The target is a helix-turn-helix transcriptional regulator from Deinococcus: MGQIVFKLSEVMRRHGIRQRQLAAIAKVRPAAINALYHGNRERVNVAHLVAILDGLYTLTGHTYTVADLLEYTPAEATET

The starting binder is an antibody Fv: VH: QVQLVQSGAEVKKPGSSVKVSCKASGDTSNVKAISWVRQAPGQGLEWMGGIILILDDANYAPKFQDTVTITADKSTNTVYMEMRSLRSEDTAVYYCASGNKGSSLFLGLDPWGQGTLVTVSS VL: QSALTQPASVSGSPGQSITISCTGTSSDIGYFDEVSWYQQHPGKAPKLMIFDASKRPSGVSNRFSGSKSGNTASLTISGLQVEDEADYYCSSLDSNTLAVVFGGGTKLTVL

Predicted starting complex, target first:
């Protein structure tokens, strides 16, 4: 079974950004940031993804993409 | 280019506080964060903390959380580091540095200020 | 204490290559490509030589190169010159505390 890996925590740690800081700039509830940080949801709110990407751009000056937050890994990649 | 110019040397007594300034000039559009790093005489570099400018919010190394406050005044492009309850072992050169290189706000520090010597003695 | 371990000193002759090591843990150097190297001449502010483990800022000689493997980063200086004599520091971010850590520094002597 392929899987989606949530990478928000890696991006934030790379920059030394705390969850409350991202929540503040993105104007997203801290609980939603926490859920994406830990990969604890089966559903992802597209508006939250946009707000988070905008917030990361504002904080860091780097343009991140959806693929930087959500990475797909097929099961066959580990078997080949 | 960005330049960081710090306030002049200070002599302080134990138990007092010091506030060092760091003024950014030039093309500051890419300056996202400012770190403070100190160096005791003959010793290595020690990160104290850094401020994320757009948020006006600072992260601190655990050792400094209770004694250091980092703030910014955007109207003057100046960042301040205040250290309280000074001890003789706080004698050091204090540097500010811009964190806008690489993949981290607080690594890849370039440029650095010239440093501010703070001497704590009775 | 320093979270990152560097040799206290390294020496080399002009024209040689030398390597300075920086060893941390899986939570700092081993976590990302977030290692910086700084050169410091006496009485001067540090200067950024390498960022993101292997990238050079503009204006830094290509004699300076960086790499990392596992929990160890390396700075290599080729074609050693007398002006390379300085202190060198590595730095990384601790992913658990979100604090920056430095190595203890390495004094490079050019003989």
């Amino acid at each position: 079974m392929g899987q989606i890996v949530f990478k928000l925590s890696e991006v934030m740690r790379r920059h030394g950004i705390r969850q409350r800081q991202l929540a503040a700039i993105a104007k997203v509830r801290p609980a939603a940031i926490n859920a994406l940080y830990h990969g604890n949801r089966e559903r992802v709110n597209v508006a939250h993804l946009v707000a988070i990407l905008d917030g990361l751009y504002t904080l860091t000056g780097h343009t991140y993409t959806v693929a930087d937050l959500l990475e797909y890994t097929p099961a066959e990649a580990t078997e080949t | 280019q960005v330049q960081l110019v710090q306030s002049g040397a200070e002599v302080k007594k134990p138990g007092s506080s010091v506030k060092v300034s760091c003024k950014a000039s030039g093309d500051t559009s890419n300056v996202k964060a400012i770190s403070w790093v100190r160096q005791a005489p003959g010793q290595g570099l020690e990160w104290m903390g850094g401020i994320i400018l757009i948020l006006d919010d600072a992260n601190y190394a655990p050792k400094f959380q209770d004694t250091v406050t980092i703030t910014a005044d955007k109207s003057t492009n100046t960042v301040y580091m205040e250290m309280r309850s000074l001890r003789s072992e706080d004698t050091a050169v204090y540097y500010c540095a811009s964190g806008n290189k690489g993949s981290s706000l607080f690594l890849g520090l370039d440029p650095w200020g010239q440093g501010t010597l703070v001497t704590v003695s009775s | 204490q320093s979270a990152l371990t560097q040799p206290a000193s390294v020496s080399g002759s002009p024209g040689q290559s030398i390597t300075i090591s920086c060893t941390g843990t899986s939570s700092d150097i081993g976590y990302f490509d977030e290692v910086s190297w700084y050169q410091q001449h006496p009485g001067k502010a540090p200067k950024l030589m390498i960022f993101d483990a292997s990238k050079r800022p503009s204006g830094v000689s290509n004699r300076f190169s960086g790499s990392k493997s596992g929990n160890t980063a390396s700075l290599t200086i080729s074609g050693l010159q007398v002006e390379d004599e300085a202190d060198y520091y590595c730095s990384s971010l601790d992913s658990n505390t979100l604090a920056v850590v430095f190595g203890g520094g390495t004094k490079l002597t050019v003989l």

The site comprises a helical stretch bearing Arg13, Arg14 and His15, the loop from Gly16 to Arg18, the helical Gln21 and Ile25, and the segment from Thr58 to His62. Binder residues carry the prefix H: (heavy) or L: (light), target residues carry none, and numbering is sequential along each chain. All structures and effects described here are computed, not measured.

## Step 1: H:G102P + L:Y31F

The H:Gly102 backbone hydrogen-bonds to His62, while L:Tyr31 lies against Arg13 and hydrogen-bonds to it. With both replaced, predicted affinity is essentially unchanged, and the starting design remains the current lead.

Proline only grazes His15, Thr60 and His62, phenylalanine rests on Glu10 and Arg13, and H:Ser103 and H:Ser104 lose their Arg14 contacts. New packing may offset the lost hydrogen bonds.

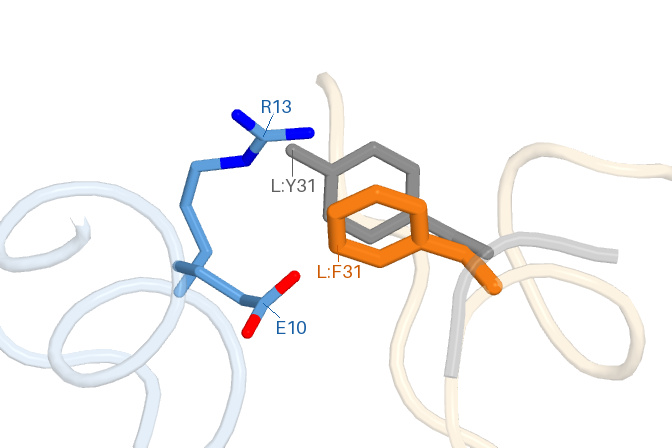
L:Y31F beside Glu10 and Arg13, with the old side chain gray, the new one orange and target residues blue. Here and below, any dashes link polar atoms that lie close in one sampled model; the discussion ignores those that don't recur across predictions.

## Step 2: H:G102R + H:L105R

Arginines replace H:Gly102, the partner of His62, and H:Leu105, which sits among His15, Ile17 and Thr60. The predicted effect is strongly negative.

No reliable binding geometry emerges. Long, positive side chains probably suit this arginine-rich surface poorly, although their contributions cannot be separated.

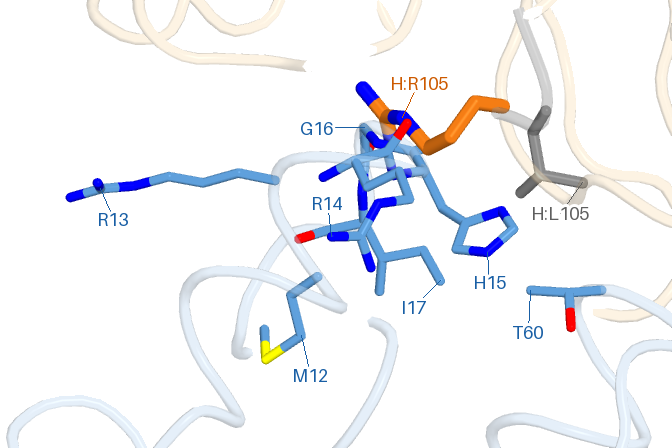
H:L105R overlaid on the earlier pose, near His15, Ile17 and Thr60.

## Step 3: H:K32Y + H:L105I

H:Lys32, in CDR-H1, touches Thr60, and H:Leu105, in CDR-H3, touches His15, Ile17 and Thr60. The modelled interaction gets stronger, and this variant becomes the current lead.

H:Tyr32 spreads across Leu59, Thr60 and Gly61. H:Ile105 gives up Ile17 but adds a backbone hydrogen bond to His15, and L:Ser95 gains hydrogen bonds to Arg13. Broader aromatic packing, the added bonds or both could be responsible.

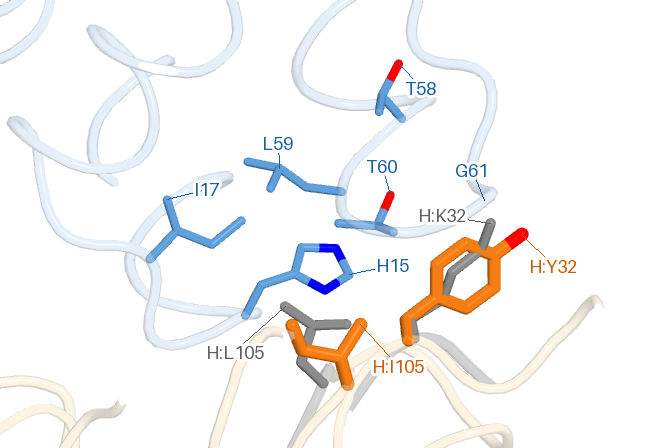
H:K32Y + H:L105I with His15, Ile17 and Thr58 to Gly61.

## Step 4: H:L55R + L:D33T

H:Leu55, in CDR-H2, nestles against Gln21, Ile25 and Leu59, whereas L:Asp33, in CDR-L1, just brushes Arg14. Predicted affinity is far lower after the substitutions.

The variant cannot be placed with confidence. A charge against the largely nonpolar Ile25 and Leu59 patch is a plausible cause, as is removing an acid near Arg14.

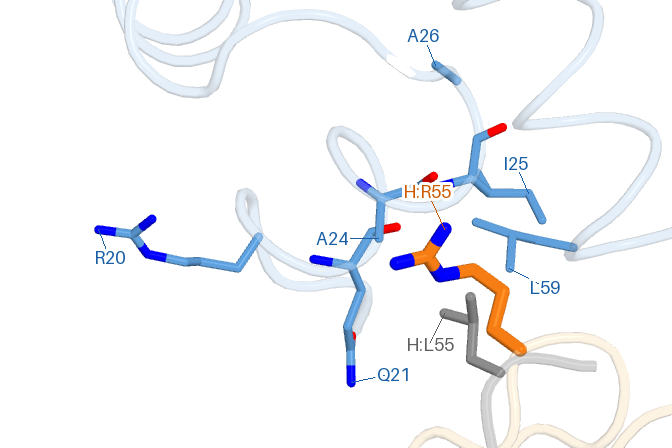
H:L55R overlaid on the earlier pose, near Gln21, Ile25 and Leu59.

## Step 5: H:N59Q + L:L93R

H:Asn59 hydrogen-bonds to Arg18, Gln21 and the Gly16 backbone, and L:Leu93 leans on Arg14. This pair is expected to reduce affinity sharply.

The new contacts are uncertain. Glutamine's extra methylene may misalign the hydrogen bonds, and the new arginine may repel Arg14.

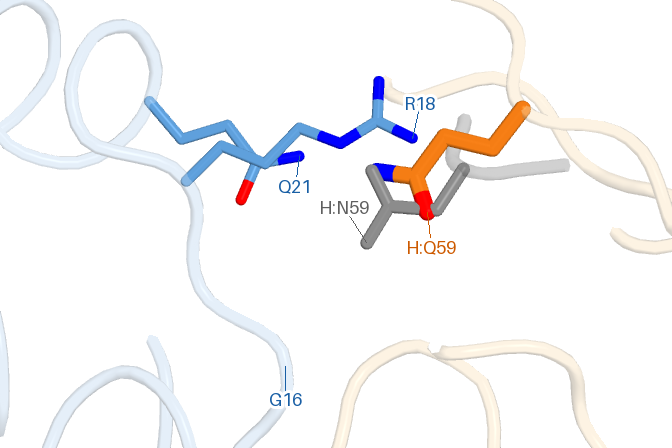
H:N59Q with Gly16, Arg18 and Gln21.

## Step 6: L:A53V + L:N96G

L:Ala53, in CDR-L2, has no persistent target contact, and L:Asn96, in CDR-L3, scarcely reaches Arg13. The predicted effect is positive, so both substitutions join the current lead.

Neither new residue engages the target consistently, and the contacts do not explain the gain.

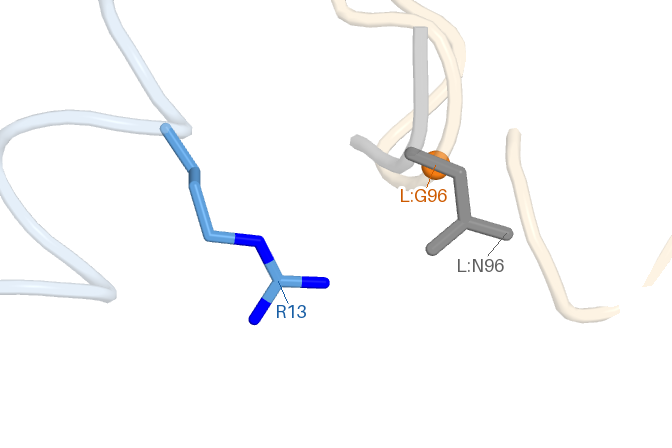
L:N96G near Arg13.

## Step 7: H:S103G + L:E34Y

H:Ser103 and L:Glu34 both lie against Arg14, with which the glutamate also forms a salt bridge. The modelled interaction gets much weaker.

No dependable complex results. Neutral tyrosine cannot keep the salt bridge, a likely cost, though this step isolates neither substitution.

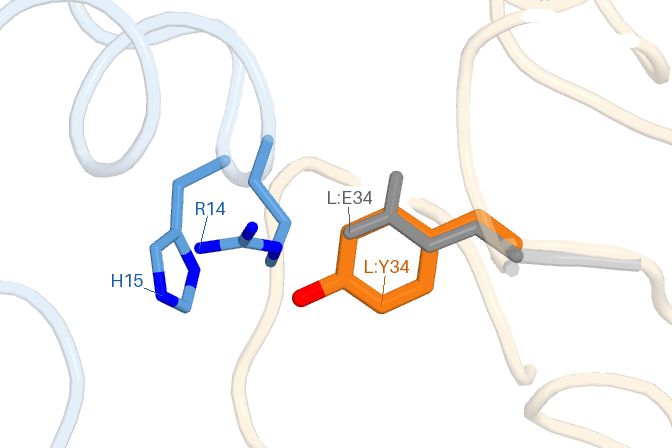
L:E34Y overlaid on the earlier pose, beside Arg14 and His15.

## Step 8: H:S103Y + L:E34W

The same two neighbours of Arg14 now both become aromatic. Predicted affinity is much lower than for the current lead.

The binding mode is unresolved. Arg14 again loses its countercharge, and the two large rings may also crowd it.

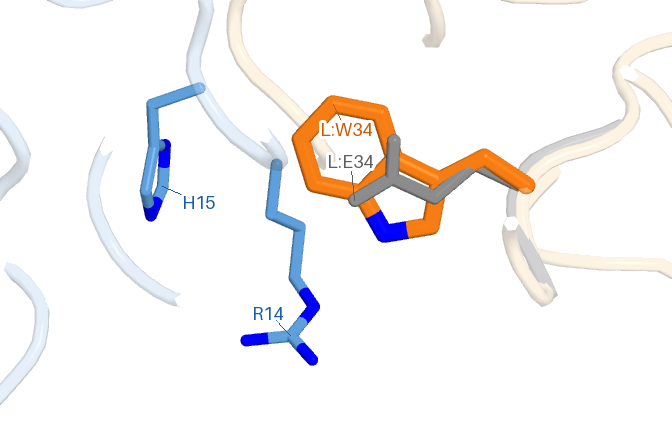
L:E34W overlaid on the earlier pose, beside Arg14 and His15.

## Step 9: H:S103G + L:L98G

Glycines replace H:Ser103, which touches Arg14, and L:Leu98, which touches Arg13 and Gly16. The change is expected to enhance affinity, and the variant becomes the current lead.

H:Gly103 makes a backbone hydrogen bond to His62, while L:Gly98 has no lasting contact and L:Ser95 loses its backbone bond to Arg13. Glycine's flexibility may let CDR-H3 settle toward His62, but either substitution could supply the gain.

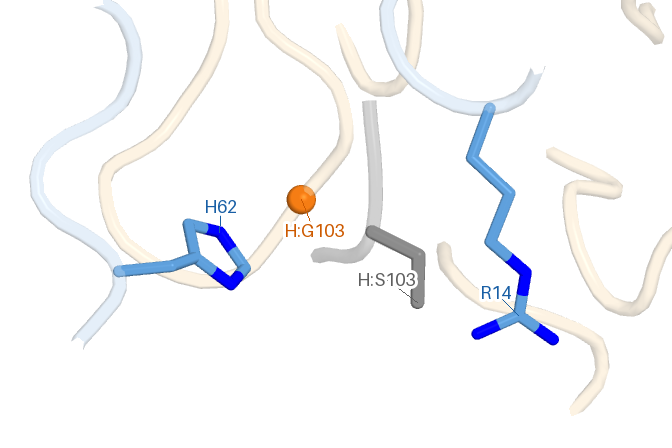
H:S103G with Arg14 and His62.

## Step 10: L:G30R + L:E34Y

Within CDR-L1, L:Gly30 makes no regular target contact, and L:Glu34 pairs with Arg14. The predicted effect is negative and large.

No trustworthy pose is found. Removing an acid while adding a base makes the loop more positive, which is probably unfavorable opposite Arg13 and Arg14.

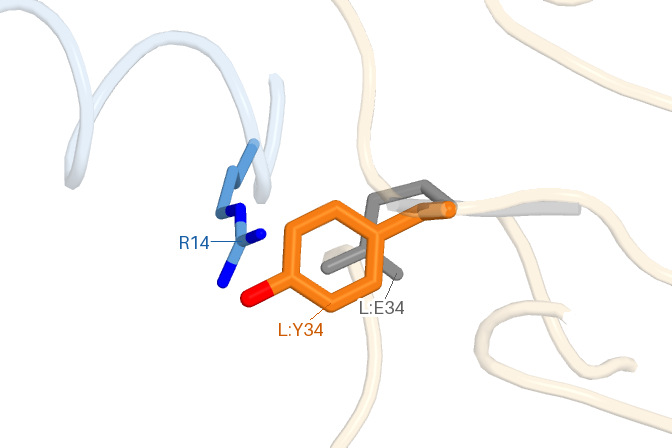
L:E34Y overlaid on the earlier pose, beside Arg14.

## Step 11: L:E34Y + L:G96S

Tyrosine again replaces the salt-bridge partner of Arg14, and serine replaces L:Gly96, which has no stable contact. The modelled interaction gets weaker.

L:Tyr34 rests on Arg14 without pairing its charge, the likeliest cost, and L:Ser96 stays unengaged. H:Gly103 moves its backbone bond from His62 to His15, and H:Phe106 moves from Gly16 to His15.

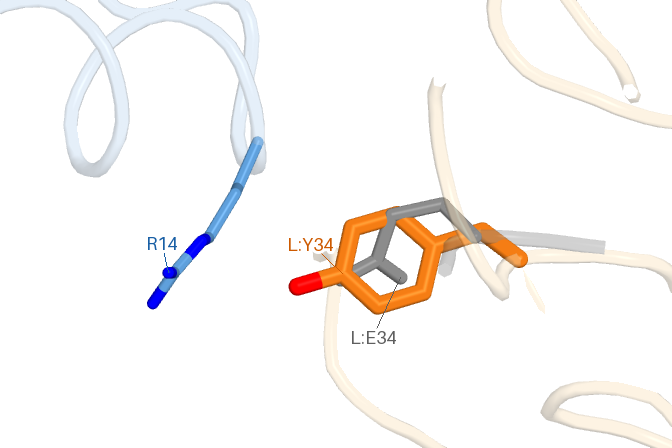
L:E34Y beside Arg14.

## Step 12: H:I54V + L:E34Y

H:Ile54, which touches Ile25, is shortened by one carbon, while the glutamate facing Arg14 becomes tyrosine. Predicted affinity is lower.

H:Val54 reaches Ile25, Thr58 and Leu59, and L:Tyr34 lies on Arg14. However, H:Gly103 loses His62 and H:Phe106 loses Gly16. The valine's wider contact apparently cannot compensate for these losses and the missing salt bridge.

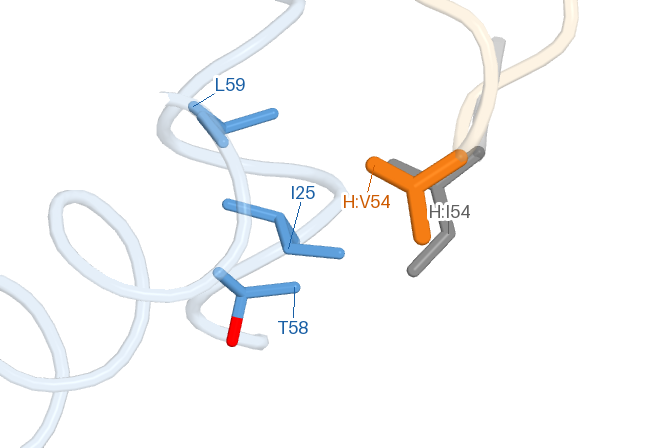
H:I54V with Ile25, Thr58 and Leu59.

## Step 13: H:I54V + L:D33Y

The same shortening beside Ile25 accompanies a substitution at L:Asp33, which has no sustained contact in the current lead. Together they are expected to reduce affinity greatly.

The complex cannot be modelled reliably. Since valine allows a defined pose in step 12, suspicion falls on L:D33Y, which adds bulk and removes negative charge next to the salt bridge.

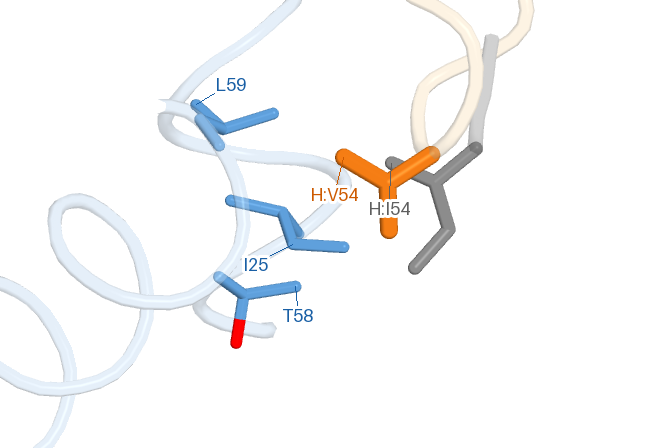
H:I54V overlaid on the earlier pose, near Ile25, Thr58 and Leu59.

## Step 14: H:V31I + L:E34Y

H:Val31, in CDR-H1, has no consistent target partner, whereas L:Glu34 holds Arg14. The predicted effect is negative.

H:Ile31 likewise finds no partner, L:Tyr34 touches Arg14, and H:Phe106 gains His15, but H:Gly103 again loses His62. Similar declines with different companion substitutions point to L:E34Y as the common cause.

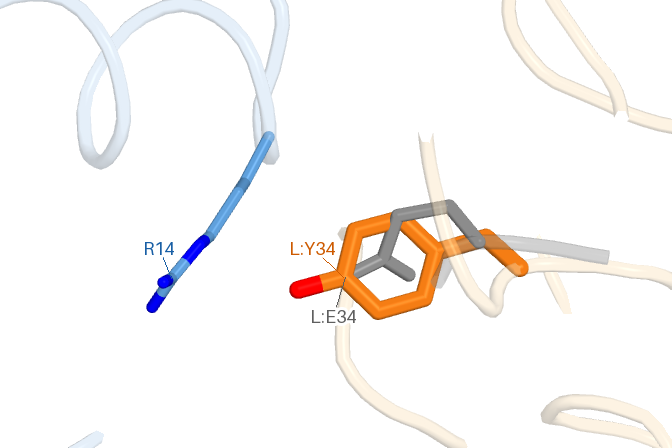
L:E34Y next to Arg14.

## Step 15: L:D33Y + L:E34Y

Tyrosines replace both adjacent acids, the unengaged L:Asp33 and the Arg14-bound L:Glu34. The modelled interaction gets far weaker.

The binder shifts, placing L:Tyr33 on Arg14 and L:Tyr34 on His15. H:Leu55 gains Ala24, but H:Tyr32 leaves Leu59, Thr60 and Gly61. Exchanging charge for bulk in the light chain thus appears to disturb heavy-chain packing too.

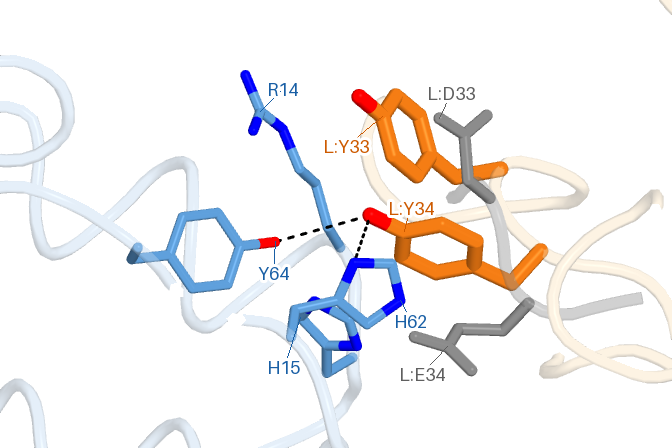
L:D33Y + L:E34Y with Arg14, His15, His62 and Tyr64, the earlier binder overlaid on the new pose.

## The resulting design

The best design is that of step 9, carrying H:K32Y + H:S103G + H:L105I + L:A53V + L:N96G + L:L98G: VH: QVQLVQSGAEVKKPGSSVKVSCKASGDTSNVYAISWVRQAPGQGLEWMGGIILILDDANYAPKFQDTVTITADKSTNTVYMEMRSLRSEDTAVYYCASGNKGGSIFLGLDPWGQGTLVTVSS VL: QSALTQPASVSGSPGQSITISCTGTSSDIGYFDEVSWYQQHPGKAPKLMIFDVSKRPSGVSNRFSGSKSGNTASLTISGLQVEDEADYYCSSLDSGTGAVVFGGGTKLTVL

Its predicted affinity is far higher than that of the starting design, although its interface is modelled with only moderate confidence.

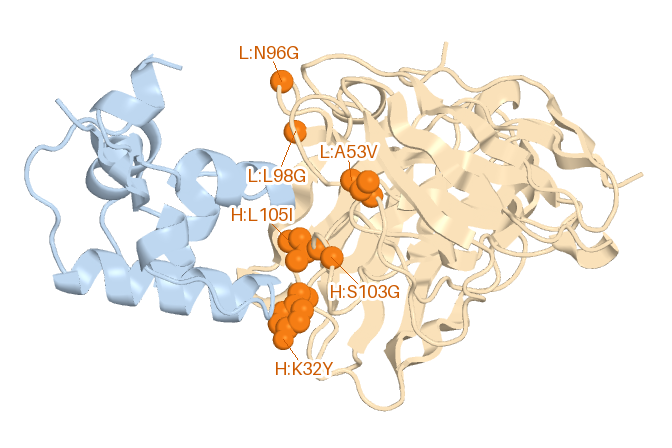
The whole final complex, with the target pale blue, the binder pale orange and side chains that differ from the start as orange spheres.

The predictions favor a binder that meets Arg14 with an acid, L:Glu34, surrounded by packing from L:Phe32 and L:Leu93, and that keeps L:Asp33 nearby. They favor nonpolar side chains at H:54 and H:55 against Ile25, and short polar ones at H:57 and H:59 for hydrogen bonds around Gln21. Tyrosine at H:32 covers Thr58 to Gly61, while glycine at H:103 and isoleucine at H:105 accompany backbone bonds to His62 and His15, respectively.

Because the substitutions come in pairs, these individual preferences remain inferences. The predictions most consistently disfavor adding arginine opposite this basic surface and replacing the CDR-L1 acids with aromatic rings.